Designing a minibinder against a calponin-homology domain protein

The target was a calponin-homology (CH) domain-containing protein from Onchocercidae.

Target sequence: MAEITELWRECVRWMIECGILDAKHRVAEADAEIGEFATILRDGVLLCLLCNRLCENCIDIKDLQQRPQMAQFLCCKNICEFLKACKNTFEMNSEDLFDPWDLYRLDDFGKVLRTLSKLSSSPVAKLSGIRFTFQFFIRTEK

Starting binder sequence: HLSEEERKEIIEKMIDILSYILEKLEQLEEYLEKNGGDPEVIKMVKMMIKITITMILILMKMRN

Modelled complex:
Amino acid sequence: MAEITELWRECVRWMIECGILDAKHRVAEADAEIGEFATILRDGVLLCLLCNRLCENCIDIKDLQQRPQMAQFLCCKNICEFLKACKNTFEMNSEDLFDPWDLYRLDDFGKVLRTLSKLSSSPVAKLSGIRFTFQFFIRTEK
Amino acid sequence: HLSEEERKEIIEKMIDILSYILEKLEQLEEYLEKNGGDPEVIKMVKMMIKITITMILILMKMRN
């Protein structure tokens, strides 16, 4: 089973397979740290683009500020668009969705990774043809 | 004569400038609250934040 310290690297690989990250991106390097990965996700832009890669046009790109700087309102607005798509398009349960502060303030990045793990294995996302899924540790064996 | 592409580019630049301003205003508000800033100044900064957000949202609708 994958260790918690390496599950975020599986998430990076998944995002590379989705075409959201370049294979040569800094966060894909062997000496990259989880905080660097969290930082590139904080503005919500890559997460929204990921949703559109997994289900074409599920988020109207015109509703995003694609260069929000680190303005809290704009970043959290993008994160909220991602979470709405997770719930409405990918039919995820509200209990599996992180709170915007878990990402923007880094209050619980593990919850962010859990949400992404569940997104990667959702039925709608699997129709995209992306062959990677990854499991976060809090999964209970059944 | 402004093309549709030129209009959207201008609007996008305006949004980018306002987004930077919004980030700085939010940082200023946080600083003042953490350091016991004057309540009237904090109120003014909060007003400026709301105005900036409103302008950005209007411009985002105009670019669509």

Nobody measured binding here; every structure and every effect that follows came from a computer prediction.

Variant 1. We began with N to T at position 64, the binder's last residue, which rested against the target's K62. The result was a gain in predicted affinity. Threonine kept that contact, while binder M60 lost its contact with target Q65, so the contacts did not explain the gain. This became the best design so far.

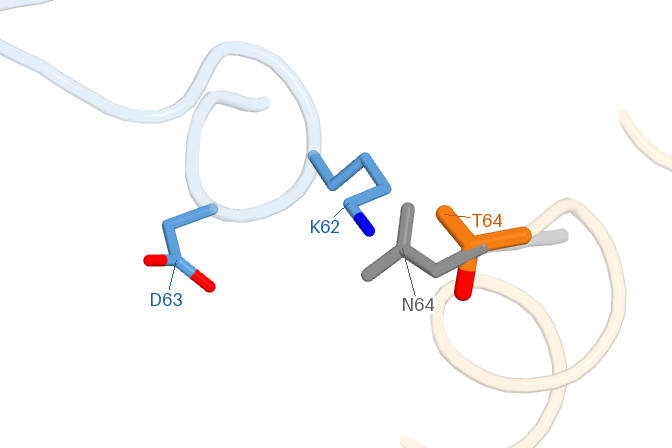
N to T at position 64 near target K62 and D63, with the old side chain gray, the new one orange and target residues blue. These views use one predicted model apiece and draw its polar contacts as dashes; some don't hold up in repeat predictions, and the text doesn't count them.

Variant 2. Next came E to Y at position 23, which lay against target M70 and A71, and E to D at position 29, which had no stable contact with the target. Our model suggested that the pair enhanced recognition, and both were carried forward. Tyrosine met the same two residues, aspartate stayed out of the interface, and binder M60 regained target Q65. An aromatic ring plausibly suited this nonpolar patch better than a charge, though neither replacement was tried alone.

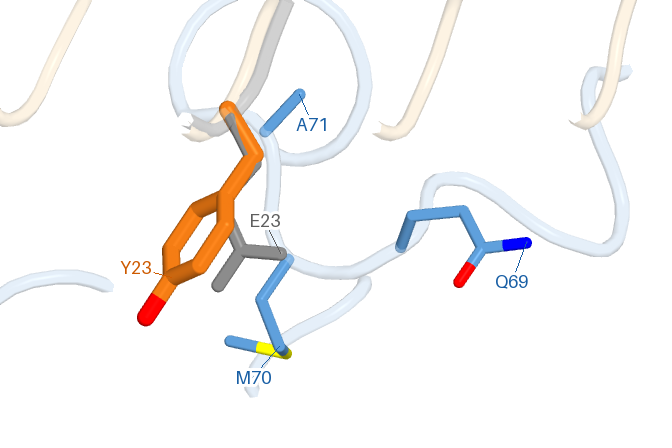
E to Y at position 23, beside target Q69, M70 and A71.

Variant 3. This variant combined S to I at position 19, Y to S at position 20 and T to N at position 64. The serine had hydrogen-bonded to target Q65 and touched Q69, the tyrosine had grazed Q69, and the threonine had leaned on K62. The computed verdict was strongly detrimental. Isoleucine touched target Q65, P68, Q69 and L74 but could not form the hydrogen bond. Binder L22 and I56 lost target L74, and binder R63 lost its hydrogen bond to the backbone of target L64, perhaps because the bulkier residue disturbed the fit.

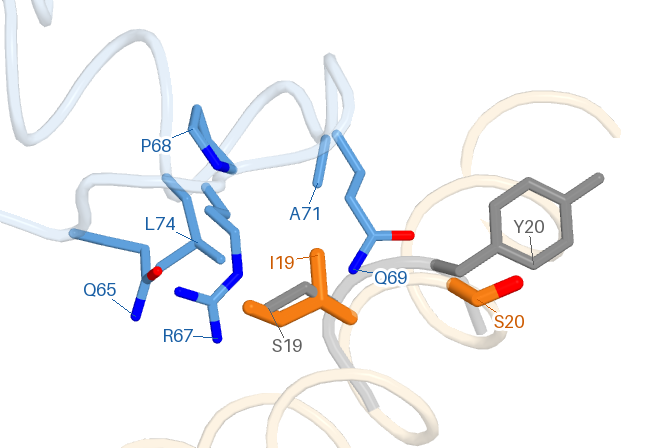
S to I at position 19 and Y to S at position 20, with target Q65, P68, Q69 and L74.

Variant 4. Then S to I at position 19 was made alone, again removing the hydroxyl that bonded to target Q65. Predicted affinity fell sharply, and the binder could not be placed reliably. This replacement was therefore enough to cause a large loss, probably because the site called for a small polar side chain.

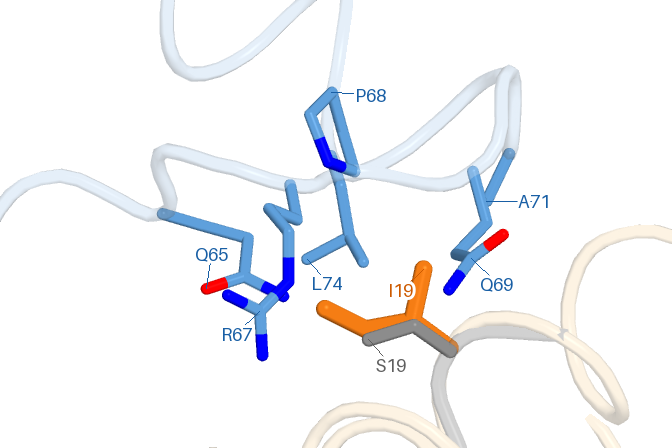
S to I at position 19, overlaid on the earlier design's pose near target Q65, P68, Q69 and L74.

Variant 5. T to N at position 64, against target K62, was also made alone. Our model suggested that recognition was essentially unaffected. Asparagine kept the contact and added a hydrogen bond to the backbone of K62, to no evident benefit. Threonine's earlier advantage apparently did not hold in this sequence, but the best design so far stayed as it was.

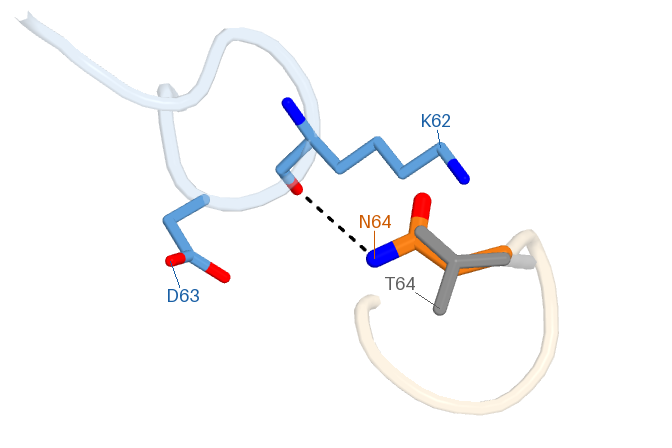
T to N at position 64, beside target K62 and D63.

Variant 6. Here I to L at position 15 joined Y to S at position 20 and T to N at position 64. The first two old residues had only brushed target Q65 and Q69, respectively, and the third had rested on K62. The predicted verdict was strongly beneficial, and this became the best design so far, with all three retained. Each new residue touched its partner only lightly, but binder M60 gained a contact with target L64. Since the replacement at 64 had been neutral alone, position 15, position 20 or the combination may have helped the helices settle against the target.

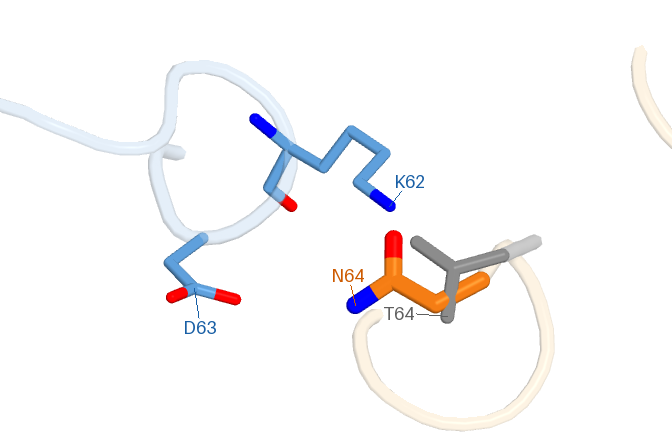
T to N at position 64, with target K62 and D63.

Variant 7. The next replacement was L to T at position 15, where leucine skimmed target Q65. It brought a large loss in predicted affinity. Threonine made no lasting contact, binder S19 lost its hydrogen bond to target Q65, and binder M60 and R63 both lost their interactions with target L64. Leucine may have supported these residues indirectly, since threonine is smaller, more polar and less at home in a helix.

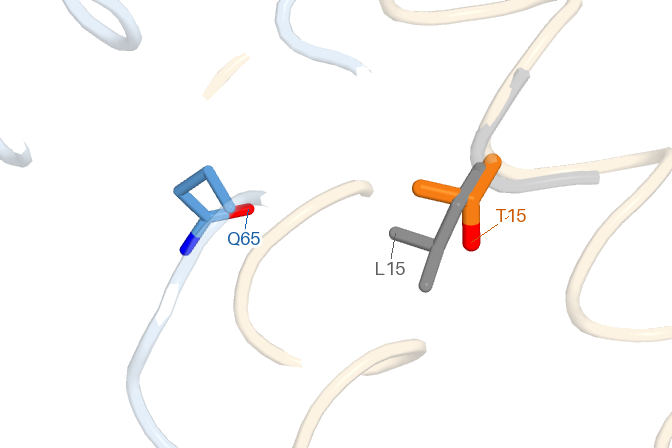
L to T at position 15, near target Q65.

Variant 8. D to G at position 16 was paired with E to A at position 26. The aspartate had formed a salt bridge with target R67, while the glutamate had lain against target A71 and Q72 and hydrogen-bonded to the backbone of Q72 and F73. Our model suggested that recognition was severely hindered, and it gave no dependable binding arrangement. Losing both carboxylates was a likely cause, and glycine can also loosen a helix, but these effects could not be separated.

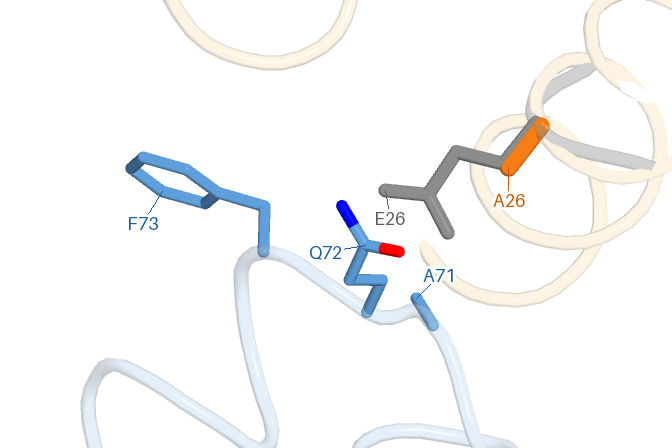
E to A at position 26, overlaid on the earlier design's pose beside target A71, Q72 and F73.

Variant 9. E to D at position 26 shortened the side chain that reached the backbone of target Q72 and F73, and I to L at position 53 reshaped one that touched F73. The computed verdict was highly detrimental, with the binder's placement left uncertain. Aspartate kept the charge but may have fallen short of the backbone, or leucine may have fitted the aromatic ring poorly.

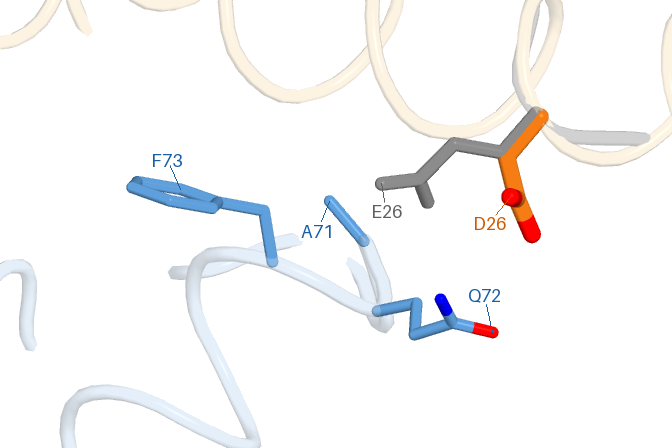
E to D at position 26, superimposed on the earlier design's pose with target A71, Q72 and F73.

Variant 10. This one carried D to G at position 16, E to S at position 26 and L to F at position 57. The old residues had supplied the salt bridge to target R67, the backbone bonds to Q72 and F73, and glancing contacts with F73 and K77. Predicted affinity dropped steeply, and no trustworthy complex emerged. The same two acids had been removed in variant 8, so the result said little about the phenylalanine.

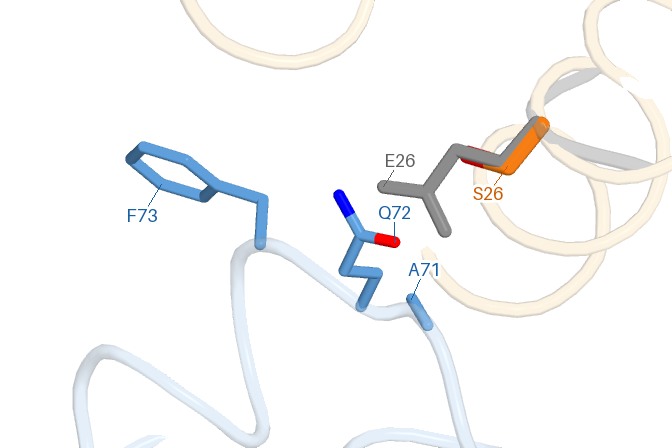
E to S at position 26, set on the earlier design's pose near target A71, Q72 and F73.

Variant 11. D to L at position 16 and E to R at position 26 came with M to Y at position 60. The acids had engaged target R67 and the Q72 and F73 backbone, and the methionine had nestled against target L64 and Q65. Our model suggested much poorer recognition and could not settle on a placement. Leucine could form no salt bridge, arginine could not stand in as a hydrogen-bond acceptor, and tyrosine was stiffer than methionine; any of these might have contributed.

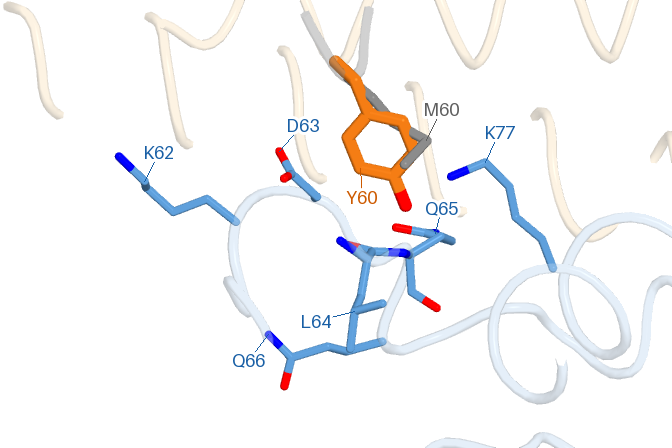
M to Y at position 60, overlaid on the earlier design's pose among target D63, L64, Q65 and K77.

Variant 12. A single replacement followed, Y to M at position 23, where the ring lay over target M70 and A71. The verdict was a large predicted setback. Methionine touched both residues too, and binder M60 even added target D63, so the contacts alone did not explain the loss. Perhaps a broad, rigid ring covered this patch better than a flexible chain did.

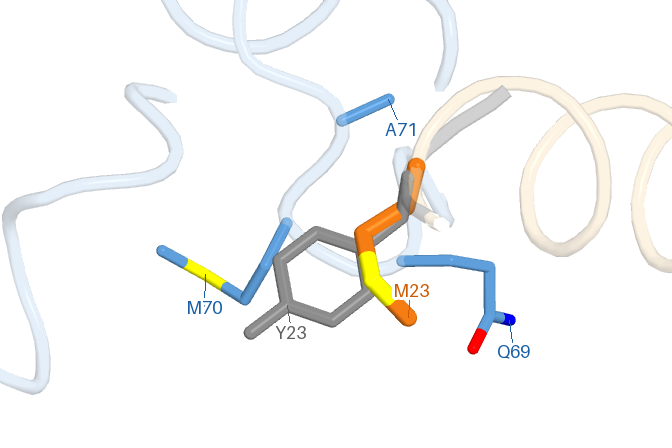
Y to M at position 23, beside target Q69, M70 and A71.

Variant 13. Next were L to A at position 22, L to F at position 57 and M to F at position 60. On the target, the first had contacted A71 and L74, the second had grazed F73 and K77, and the third had met L64 and Q65. Predicted affinity suffered a heavy loss, with no reliable structure of the complex. Alanine may have left a hollow, or the new rings may have crowded the interface.

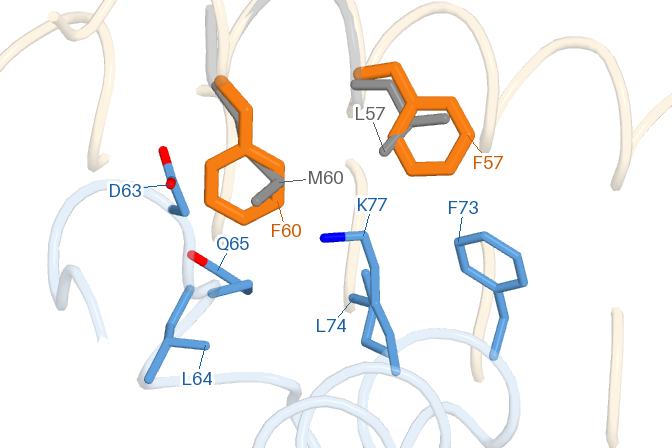
M to F at position 60 and L to F at position 57, set on the earlier design's pose near target L64, Q65, F73 and K77.

Variant 14. This variant had D to L at position 16, S to Q at position 19 and S to E at position 20. Binder D16 had paired with target R67, binder S19 had bonded to target Q65 while touching P68 and Q69, and binder S20 had brushed target Q69. Our model suggested that recognition was greatly impaired, and the binding geometry was unresolved. The missing salt bridge and the longer side chain at 19 were both plausible causes.

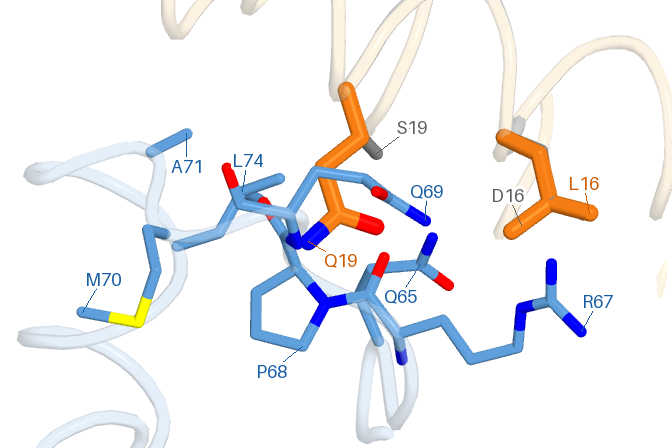
S to Q at position 19 and D to L at position 16, overlaid on the earlier design's pose with target Q65, R67, P68 and Q69.

Variant 15. L to F at position 22, against target A71 and L74, was combined with E to D at position 26, the partner of the target's Q72 and F73 backbone. The computed verdict was very unfavorable, and the binder found no convincing placement. As in variant 9, the shorter acid may have lacked reach, though the larger ring could also have been at fault.

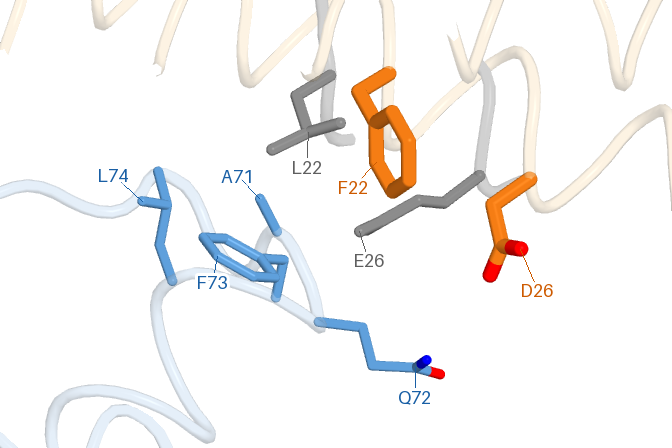
E to D at position 26 and L to F at position 22, superimposed on the earlier design's pose beside target A71, Q72, F73 and L74.

Variant 16. S to T at position 19 added a methyl group beside target Q65, P68 and Q69, while I to V at position 53 removed one beside target F73. Predicted affinity was far lower. The binder shifted on the target, and neither new residue held a stable contact. Together, these small changes in shape seemed enough to upset the fit.

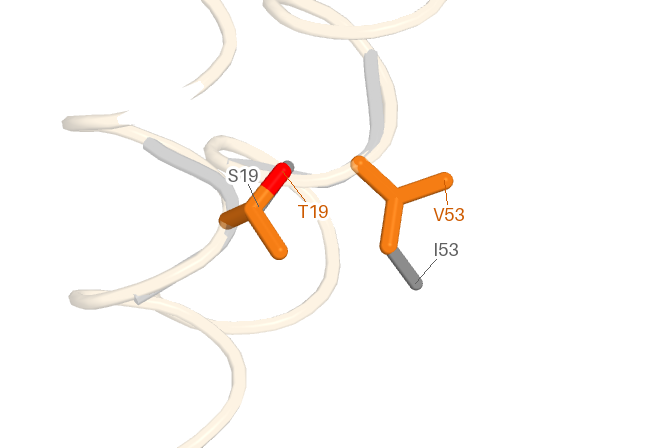
S to T at position 19 and I to V at position 53, with the old binder overlaid on the new pose and no target residue near enough to draw.

Variant 17. Then came L to S at position 22, which had touched target A71 and L74, and Y to F at position 23, which had covered target M70 and A71. Our model suggested far weaker recognition and offered no dependable pose. Since phenylalanine kept the ring, losing the nonpolar leucine seemed the likelier cause, but a role for the tyrosine hydroxyl could not be excluded.

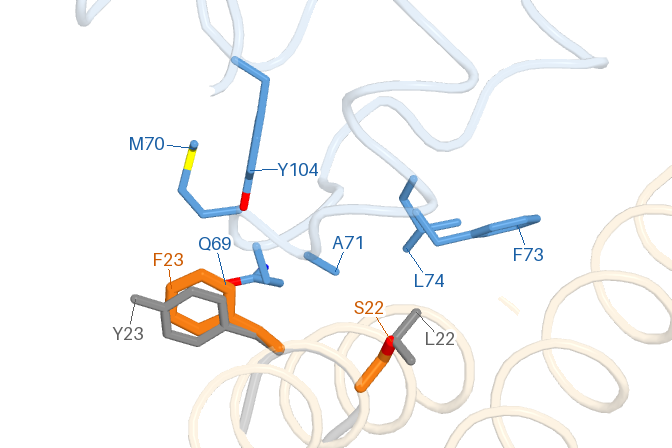
Y to F at position 23 and L to S at position 22, set on the earlier design's pose near target M70, A71, F73 and L74.

Variant 18. I to L and its neighbors came up again in a variant with L to I at position 15, S to T at position 19 and Y to E at position 23. The leucine had skimmed target Q65, the serine had bonded to Q65 beside P68 and Q69, and the tyrosine had lain over M70 and A71. The predicted verdict was strongly detrimental. Yet all those contacts survived, threonine also reached target L74, and binder D16 gained a backbone hydrogen bond with target Q69. The contacts did not account for the loss, although giving up the ring at 23 echoed variant 12.

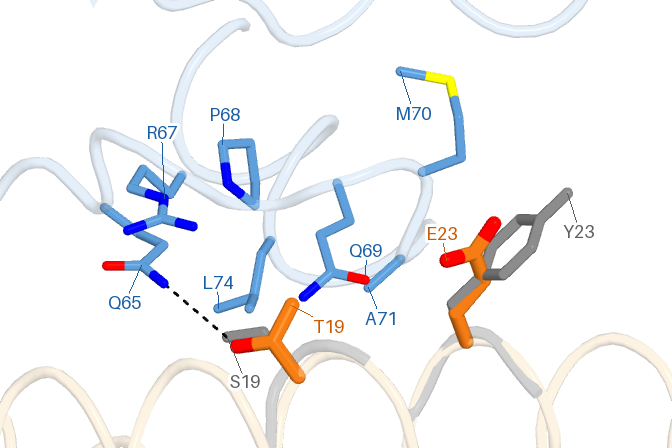
S to T at position 19 and Y to E at position 23, with target Q65, Q69, M70, A71 and L74.

The best design overall was variant 6, predicted to bind far better than the start and with a confidently modelled interface. It carried I to L at position 15, Y to S at position 20, E to Y at position 23 and E to D at position 29, while position 64 had returned to asparagine.

Final binder sequence: HLSEEERKEIIEKMLDILSSILYKLEQLDEYLEKNGGDPEVIKMVKMMIKITITMILILMKMRN

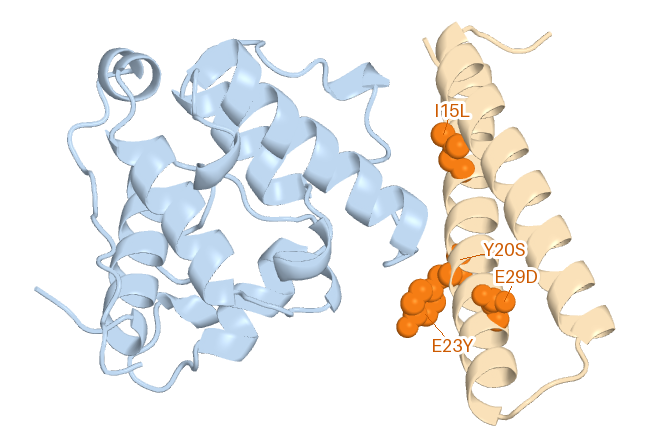
The whole final complex, with the target pale blue, the binder pale orange and the side chains that differ from the start as orange spheres.

So what did this target want? On the binder's first helix, the predictions favored a small hydrogen-bonding serine at 19 for target Q65, a tyrosine at 23 over target M70 and A71, and a leucine at 15, which mattered despite its slight contact. Single replacements supported each of those preferences. The predictions also favored keeping aspartate at 16 for target R67, leucine at 22 for target A71 and L74, and glutamate at 26 for the target's Q72 and F73 backbone, although these were changed only in combinations.

On the second helix, the favored design set nonpolar I53, I56 and M60 against the target's F73, L74 and the L64 and Q65 pair, respectively, while binder R63 bonded to the backbone of target K62 and L64. Binder position 64 accepted either asparagine or threonine. The predictions argued against enlarging position 19, giving up the ring at 23 or putting threonine at 15, and against combinations that removed or shortened the interface acids or resized the nonpolar contacts, even when the replacements looked conservative.